Side-chain replacements at an antibody interface with ubiquitin

A tryptophan lies in a loop of the target, designated ubiquitin, with an arginine close by on either side in the sequence. In the starting complex, both chains of an antibody Fv packed against this large aromatic side chain. Every structure and every effect on binding described here was predicted by computation, and none was measured.

Target sequence: MYIDITIDLKNYDGSVFDLRLSNYLHIKQVIHIAWQAKQISLPKREGGWVRVVNKKAVFSGEYKLSDCGVTTGDRLEIL

Starting Fv: VH: EVTLKESGPALVKPTQTLTLTCTFSGFSLSTRVAGVGWIRQPPGKALEWLANIWWNDKKSYNPSLKNRLTISKDTSKNQVVLTMTNMDPVDTATYYCARVQNEAFDVWGQGTMVTVSS VL: DIQMTQSPSSLSASVGDRVTITCLASEDIGYTLAWYQQKPGKAPKLLIYAAEDLQSGVPSRFSGSGSGTDYTLTISSLQPEDFATYYCQQSRSRSWTFGGGTKVEIK

Computed backbone of the complex, before any changes:
Amino acid sequence: MYIDITIDLKNYDGSVFDLRLSNYLHIKQVIHIAWQAKQISLPKREGGWVRVVNKKAVFSGEYKLSDCGVTTGDRLEIL
Amino acid sequence: EVTLKESGPALVKPTQTLTLTCTFSGFSLSTRVAGVGWIRQPPGKALEWLANIWWNDKKSYNPSLKNRLTISKDTSKNQVVLTMTNMDPVDTATYYCARVQNEAFDVWGQGTMVTVSS
Amino acid sequence: DIQMTQSPSSLSASVGDRVTITCLASEDIGYTLAWYQQKPGKAPKLLIYAAEDLQSGVPSRFSGSGSGTDYTLTISSLQPEDFATYYCQQSRSRSWTFGGGTKVEIK
């Protein structure tokens, strides 16, 4: 199932943008896609951690978006 | 309401194996992102992490103790079991189980005191 | 293993004081830090997760801040029930580690 989410890189280059992607992706894969799509030059931190800002929840990069309950409209701050 | 409770022996002899059971309610380790961890605290000393197990059966252990520790779960009984081999008097501590949520221990059991003496 | 160095090991304070406790990680833990409060004879209680997020039911006088290797717990106006030992804990690595604790005592 495809979802539309907001990626928030305030802890890196400050960019904020939307991605449309499968909710079967692992969070690590989402971060990788974000780095490629925006050609981020800063190194990403290990573990692939995110804060789902609007849900006040924190997940590591090894979980699938669907297992974390991430849905369209969610904002993911990369930690 | 989420609760956890530790059970096991209060007294263990040196070299014996300790088996502790965490029985919990109000959440499941079968279908949701959650985990259970074990933490101990010697009398008057700091907290020490022992092991975690997650809903997907991933496990992690304190590297200084990993050869002595085994963690497992029975999802149908809402139980997590910790086994620690070759007990020594320095292992005397209060042992806690706690739920892992948001990569922190958000709900703790009351703890169980385990004394290791000859 | 990521080492967590907690400072001070103890402090004395009065009701109404602003209290600050620090944790230094041996490497960048990227906000994956929790703070716990423990009273004598009781289990620890989670105060803050992910460096700055307040656990449900925790009073707003508690706050967390920091980044990289340096993290701080602040109690804006100390209350009688806040005399306890406080621990930080990192969860960035699969080997979780606690700080040594900070005992907050009545002056």

Antibody residues are marked HC (heavy chain) or LC (light chain) and numbered sequentially along each chain, while target residues carry no prefix. Each round altered the reference, meaning the best design so far, and its replacements were carried forward only if the variant ranked higher.

1. The first round combined LC T32G and LC D53V. The threonine, in CDR-L1, had rested against target W49, and the aspartate, in CDR-L2, had formed a salt bridge with target R51. According to the model, the pair likely diminished binding greatly, and the starting design remained the reference. The variant could not be placed reliably on the target. Glycine offers no side chain for packing and valine no charge, so either loss could have been responsible.

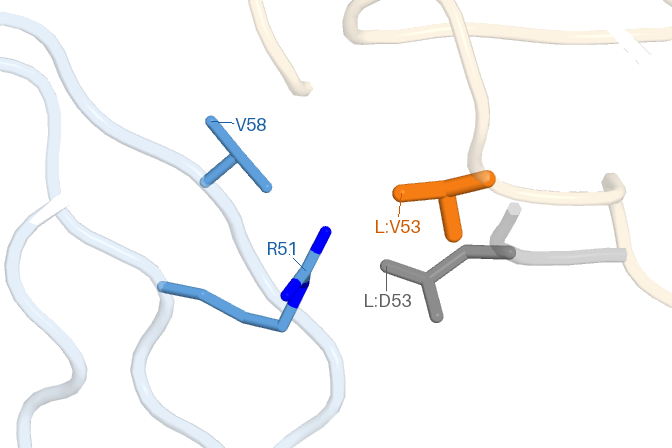
LC D53V is shown near target R51 and V58, with the old side chain gray, the new one orange and target residues blue. Here and below, any dashes link polar atoms that lie close in one sampled model; only those that persist from model to model count as bonds in the text.

2. HC W55G removed a CDR-H2 tryptophan that lay against target D67, while HC N102T replaced a CDR-H3 asparagine hydrogen-bonded to the backbone of target V58. Together the changes sharply decreased predicted affinity and were discarded. No dependable binding geometry emerged. The missing ring or the shorter reach of threonine may have mattered, but their effects were not separated.

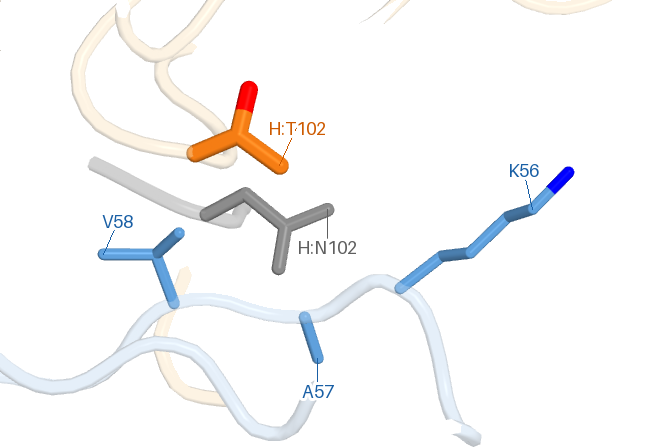
HC N102T is shown beside target K56, A57 and V58.

3. LC Y49I replaced a framework tyrosine that made a hydrogen bond to the backbone of target K56. Modelled binding was roughly preserved, and the reference stayed unchanged. Isoleucine lost the bond and only grazed K56, suggesting that this hydrogen bond was dispensable in the starting design.

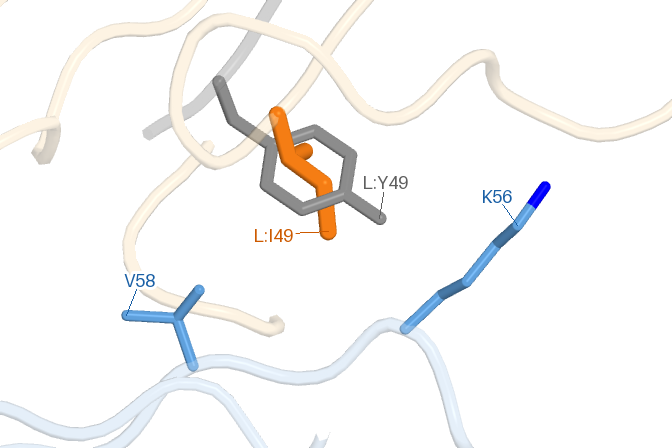
LC Y49I is shown with target K56 and V58.

4. Two glutamines were introduced, HC K58Q in CDR-H2 and LC Y31Q in CDR-L1. The lysine had formed a salt bridge with target E62, and the tyrosine had packed against target N11 and L79. Versus the reference, the variant was predicted to be about as good a binder, and it was not adopted. HC Q58 made no lasting contact, while LC Q31 brushed target N11, R51, E77 and L79. LC R92 also ceased to lie near the like-charged target R45, so reduced repulsion may have offset the lost contacts.

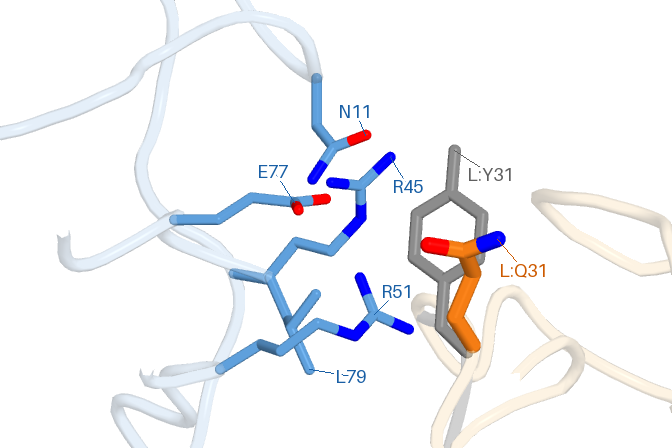
LC Y31Q is shown among target N11, R45, R51, E77 and L79.

5. LC A50W was paired with LC R92V. The CDR-L2 alanine had lightly touched target R51 and V58. The CDR-L3 arginine had packed against target R45 and W49 and hydrogen-bonded to the backbone of E46. Computed binding strength shrank greatly, and neither replacement was kept. The model gave no trustworthy arrangement of the complex. Tryptophan may have been too bulky for the alanine's space, and valine lacks arginine's reach and hydrogen-bond donors.

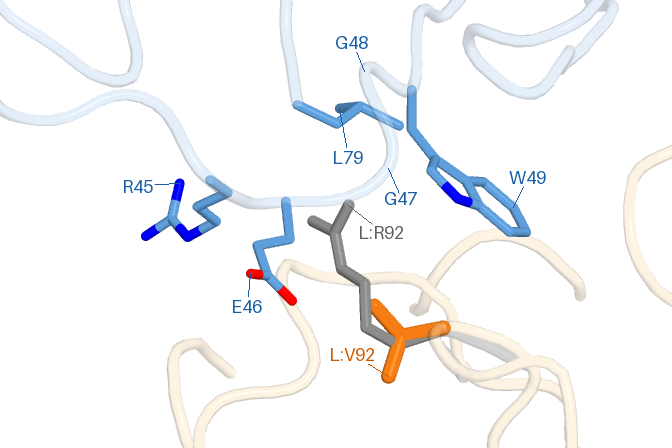
LC R92V is overlaid on the reference pose near target R45, E46 and W49.

6. LC D53S and LC R92L replaced the aspartate that paired with target R51 and the arginine that contacted target R45, E46 and W49. From what the model indicated, the combination likely diminished binding, so the reference stood. The variant's position on the target was uncertain. Serine retains polarity and leucine some packing surface, but neither is charged, which may have been costly at either site.

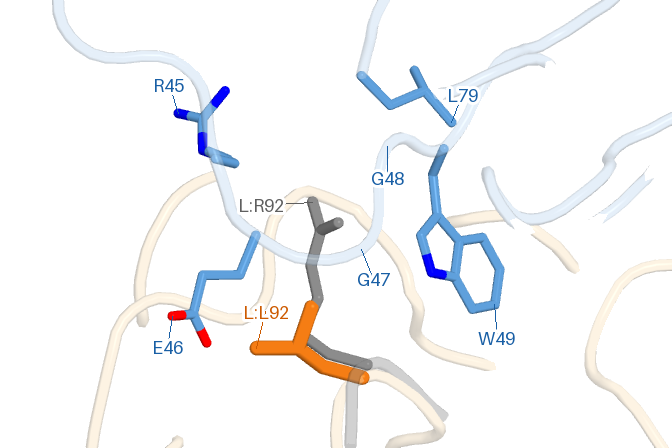
LC R92L is overlaid on the reference pose beside target R45, E46 and W49.

7. HC V33F enlarged a CDR-H1 valine that nestled against target F59, Y63 and the helical residues D67 and C68. The change decreased the antibody's predicted affinity and was dropped. New contacts could not be assigned with confidence. Since both side chains are hydrophobic, size or shape was the probable difficulty, with the ring fitting less well than the compact valine.

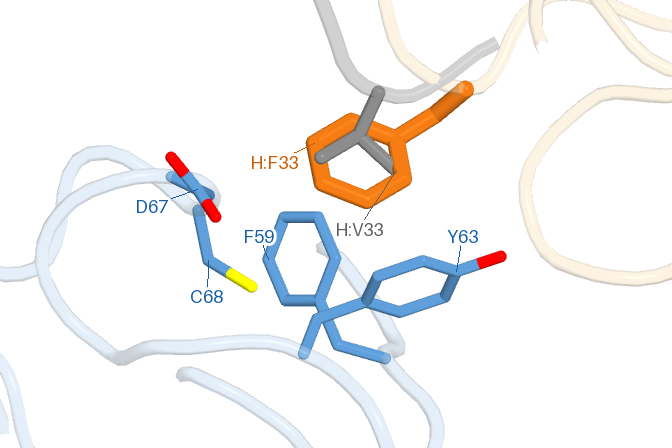
HC V33F is shown with target F59, Y63, D67 and C68.

8. LC Y49H put a smaller ring in place of the tyrosine bonded to the backbone of target K56. Binding was essentially preserved in the prediction, and the reference kept its tyrosine. Histidine maintained the hydrogen bond, plausibly because its ring nitrogens can serve in place of a hydroxyl. Elsewhere, the backbones of HC V33 and target D67 gained a hydrogen bond without evident benefit.

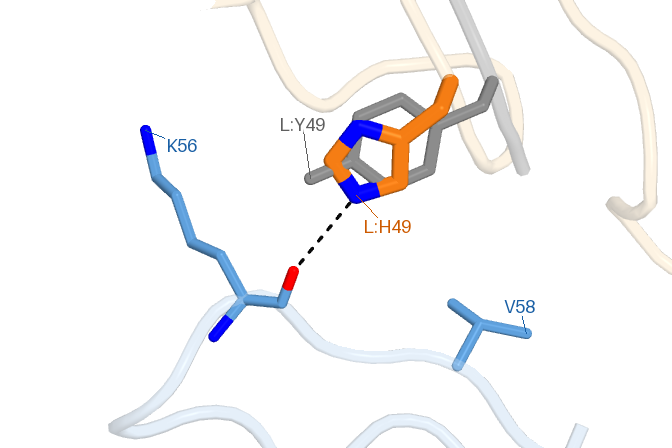
LC Y49H is shown beside target K56 and V58.

9. HC N102L exchanged the asparagine bonded to the backbone of target V58 for a nonpolar residue of similar size. Against the reference, this variant was predicted to be much the weaker binder and was set aside. It had no well-defined placement on the target. A backbone group on a strand generally needs a hydrogen-bond partner when buried, and leucine cannot supply one. This single replacement therefore suggested that the amide itself mattered.

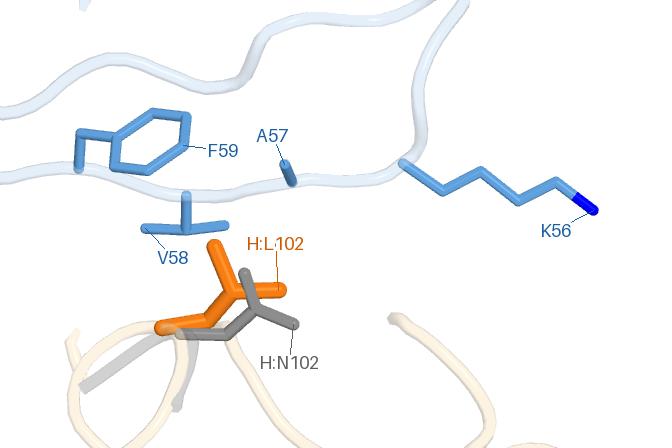
HC N102L is overlaid on the reference pose along target K56, A57, V58 and F59.

10. HC V33Y was combined with LC R94T. The valine had contacted target F59, Y63, D67 and C68, and the CDR-L3 arginine had formed a salt bridge with target E62. Predicted binding strength fell steeply, leaving the reference in place. The complex was too uncertain for contacts to be read. Crowding by tyrosine would agree with round 7, although the lost charge could also have contributed.

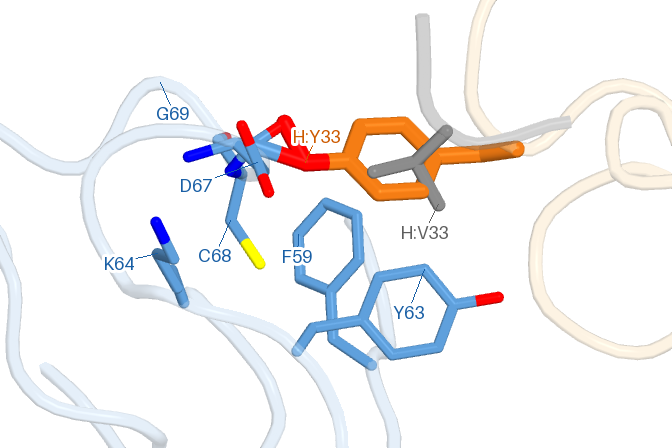
HC V33Y is shown near target F59, Y63, D67 and C68.

11. LC Y31F removed only the hydroxyl from the ring lying against target N11 and L79. By the model's account, this likely enhanced binding greatly, and the variant became the reference. Phenylalanine packed against the same residues, so the contacts did not explain the gain. Possibly the ring was useful beside L79 while the hydroxyl was costly to withdraw from water. The glutamine of round 4, polar and ringless, would not have offered that advantage.

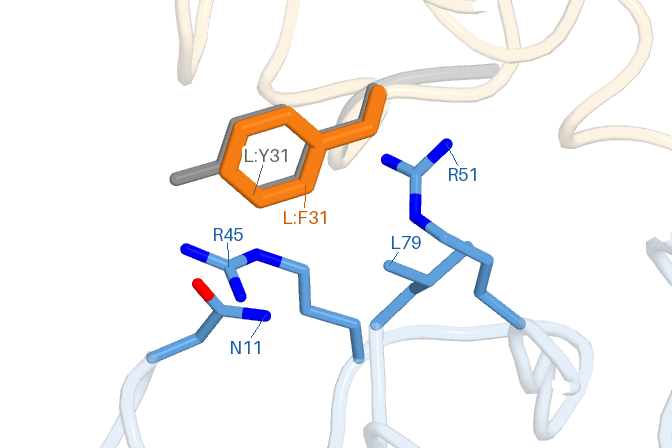
LC Y31F is shown with target N11, R45, R51 and L79.

12. LC Y49L replaced the framework tyrosine, which in the new reference packed against target K56 and V58 besides bonding to the K56 backbone. The change greatly decreased computed affinity and was not retained. No reliable complex was obtained, and contacts could not explain why leucine fared so differently from isoleucine in round 3. Their different branching may have mattered, or the ring may have become more important once LC F31 was present.

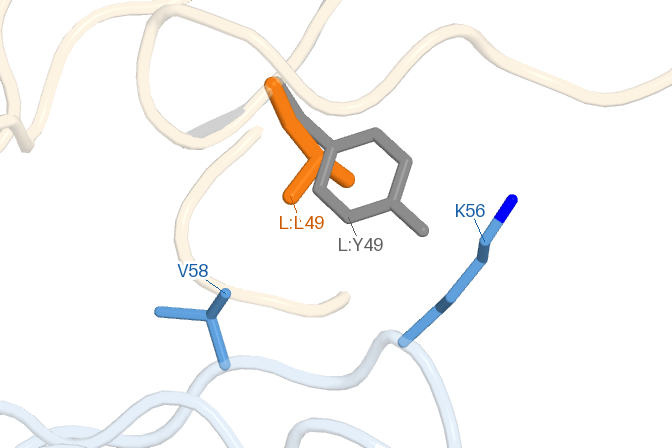
LC Y49L is overlaid on the reference pose near target K56 and V58.

13. HC W54Y and LC E52Y placed a tyrosine in the second CDR of each chain. The tryptophan had leaned on target Y63, and the glutamate had packed against target R51 and formed a salt bridge with it. Predicted binding was improved, and both replacements entered the reference. HC Y54 only skimmed Y63, whereas LC Y52 lay against R51 and hydrogen-bonded to both R51 and target E77. A neutral hydroxyl that can donate and accept may suit these opposite charges better than a carboxylate does, although neither replacement was tested alone.

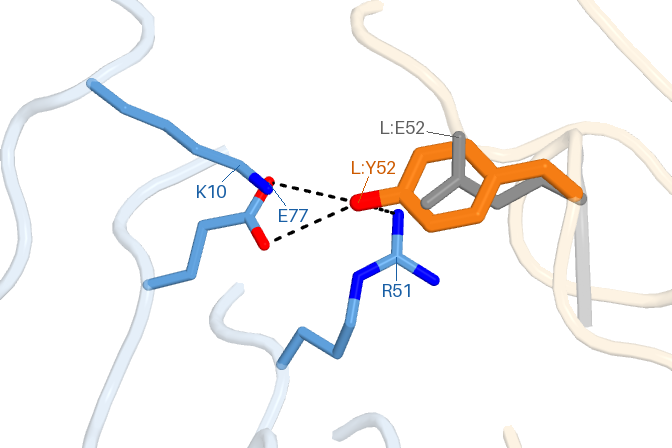
LC E52Y is shown with target K10, R51 and E77.

14. HC R32P and LC G30P placed a proline in the first CDR of each chain. The arginine had made no consistent target contact, and the glycine had only glancing contact with target R45 and L79. Versus the reference, the variant was predicted to be the stronger binder and took its place. HC P32 packed against target D67, LC P30 against W49 and L79, and LC A50 now against V58. Meanwhile, HC W55 lost its packing with D67, LC D28 its packing with R45, and HC E103 a hydrogen bond to W49. Either proline may have helped by adding nonpolar surface or stiffening its loop.

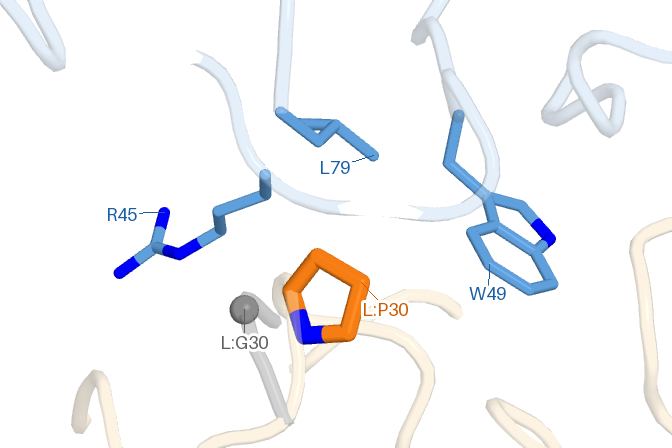
LC G30P is shown beside target R45, W49 and L79.

15. HC V33R and LC Y49Q replaced the valine seated against target F59, Y63, D67 and C68 and the tyrosine that packed against and bonded to target K56. Modelled binding strength shrank severely, and the pair was rejected. The model settled on no credible orientation. Arginine might have been expected to pair with D67, but its length may have crowded the site, and the loss of the tyrosine ring was another possible cause.

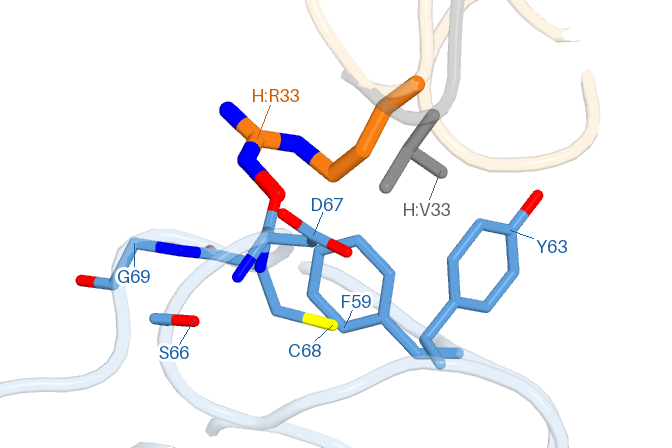
HC V33R is shown among target F59, Y63, D67 and C68.

16. LC P30W was combined with LC R92V. The proline had rested on target W49 and L79, while the arginine by now formed a salt bridge with target E46 and packed against W49. The model indicated that the pair likely diminished binding greatly, and the reference was retained. With no secure placement, the cause remained open. Both replacements altered neighbours of W49, one adding bulk and the other removing reach and charge.

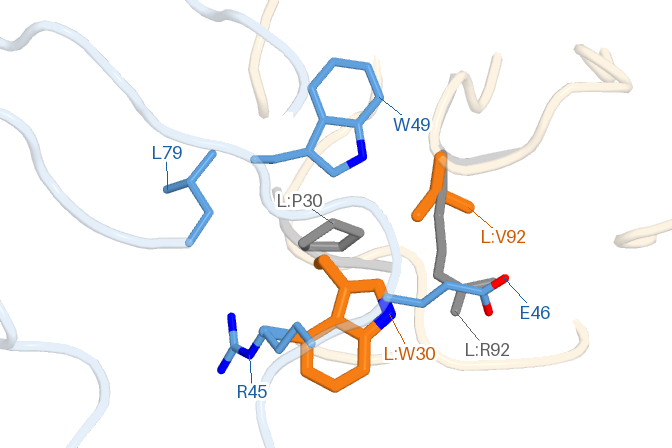
LC P30W and LC R92V are shown with target R45, E46, W49 and L79.

The best design overall was the reference from round 14, carrying HC R32P, HC W54Y, LC G30P, LC Y31F and LC E52Y. It was predicted to bind far better than the starting Fv, and its interface was modelled with confidence.

Final Fv: VH: EVTLKESGPALVKPTQTLTLTCTFSGFSLSTPVAGVGWIRQPPGKALEWLANIYWNDKKSYNPSLKNRLTISKDTSKNQVVLTMTNMDPVDTATYYCARVQNEAFDVWGQGTMVTVSS VL: DIQMTQSPSSLSASVGDRVTITCLASEDIPFTLAWYQQKPGKAPKLLIYAAYDLQSGVPSRFSGSGSGTDYTLTISSLQPEDFATYYCQQSRSRSWTFGGGTKVEIK

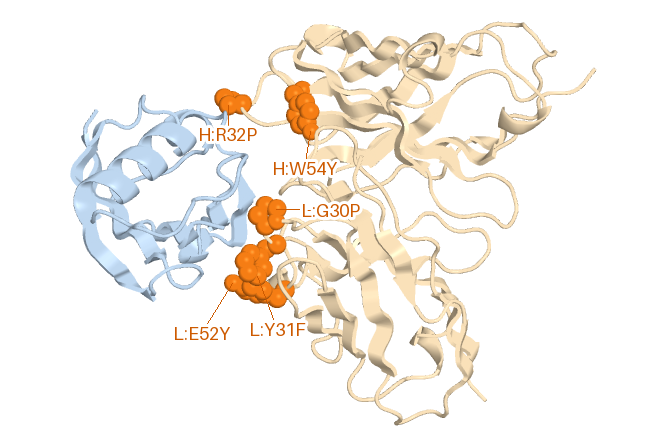
The whole final complex is shown with the target pale blue, the binder pale orange and the side chains that differ from the start as orange spheres.

Around target W49 and L79, the predictions favored close, largely nonpolar packing. The clearest gain came from a ring without a hydroxyl at LC F31, which met N11 and L79, while LC P30, LC T32, LC R92 and HC E103 surrounded W49. Along the target strands, they favored polar partners: the HC N102 amide for the V58 backbone, LC Y52 for R51 and E77, and the acidic LC D53 for R51. The patch formed by target F59, Y63, D67 and C68 suited the compact HC V33, with HC P32 alongside. Salt bridges from HC K58 to target E62 and from LC D28 to target R45 were also present, although the former appeared dispensable in one paired round.

The predictions argued most directly against an aromatic ring at HC 33, leucine at HC 102 and, with LC F31 present, leucine at LC 49. Every variant lacking LC R92 or LC D53 also fared worse, though always with a second replacement. On that more tentative evidence, the predictions favored keeping a long basic side chain beside target E46 and W49, and an acidic one facing target R51.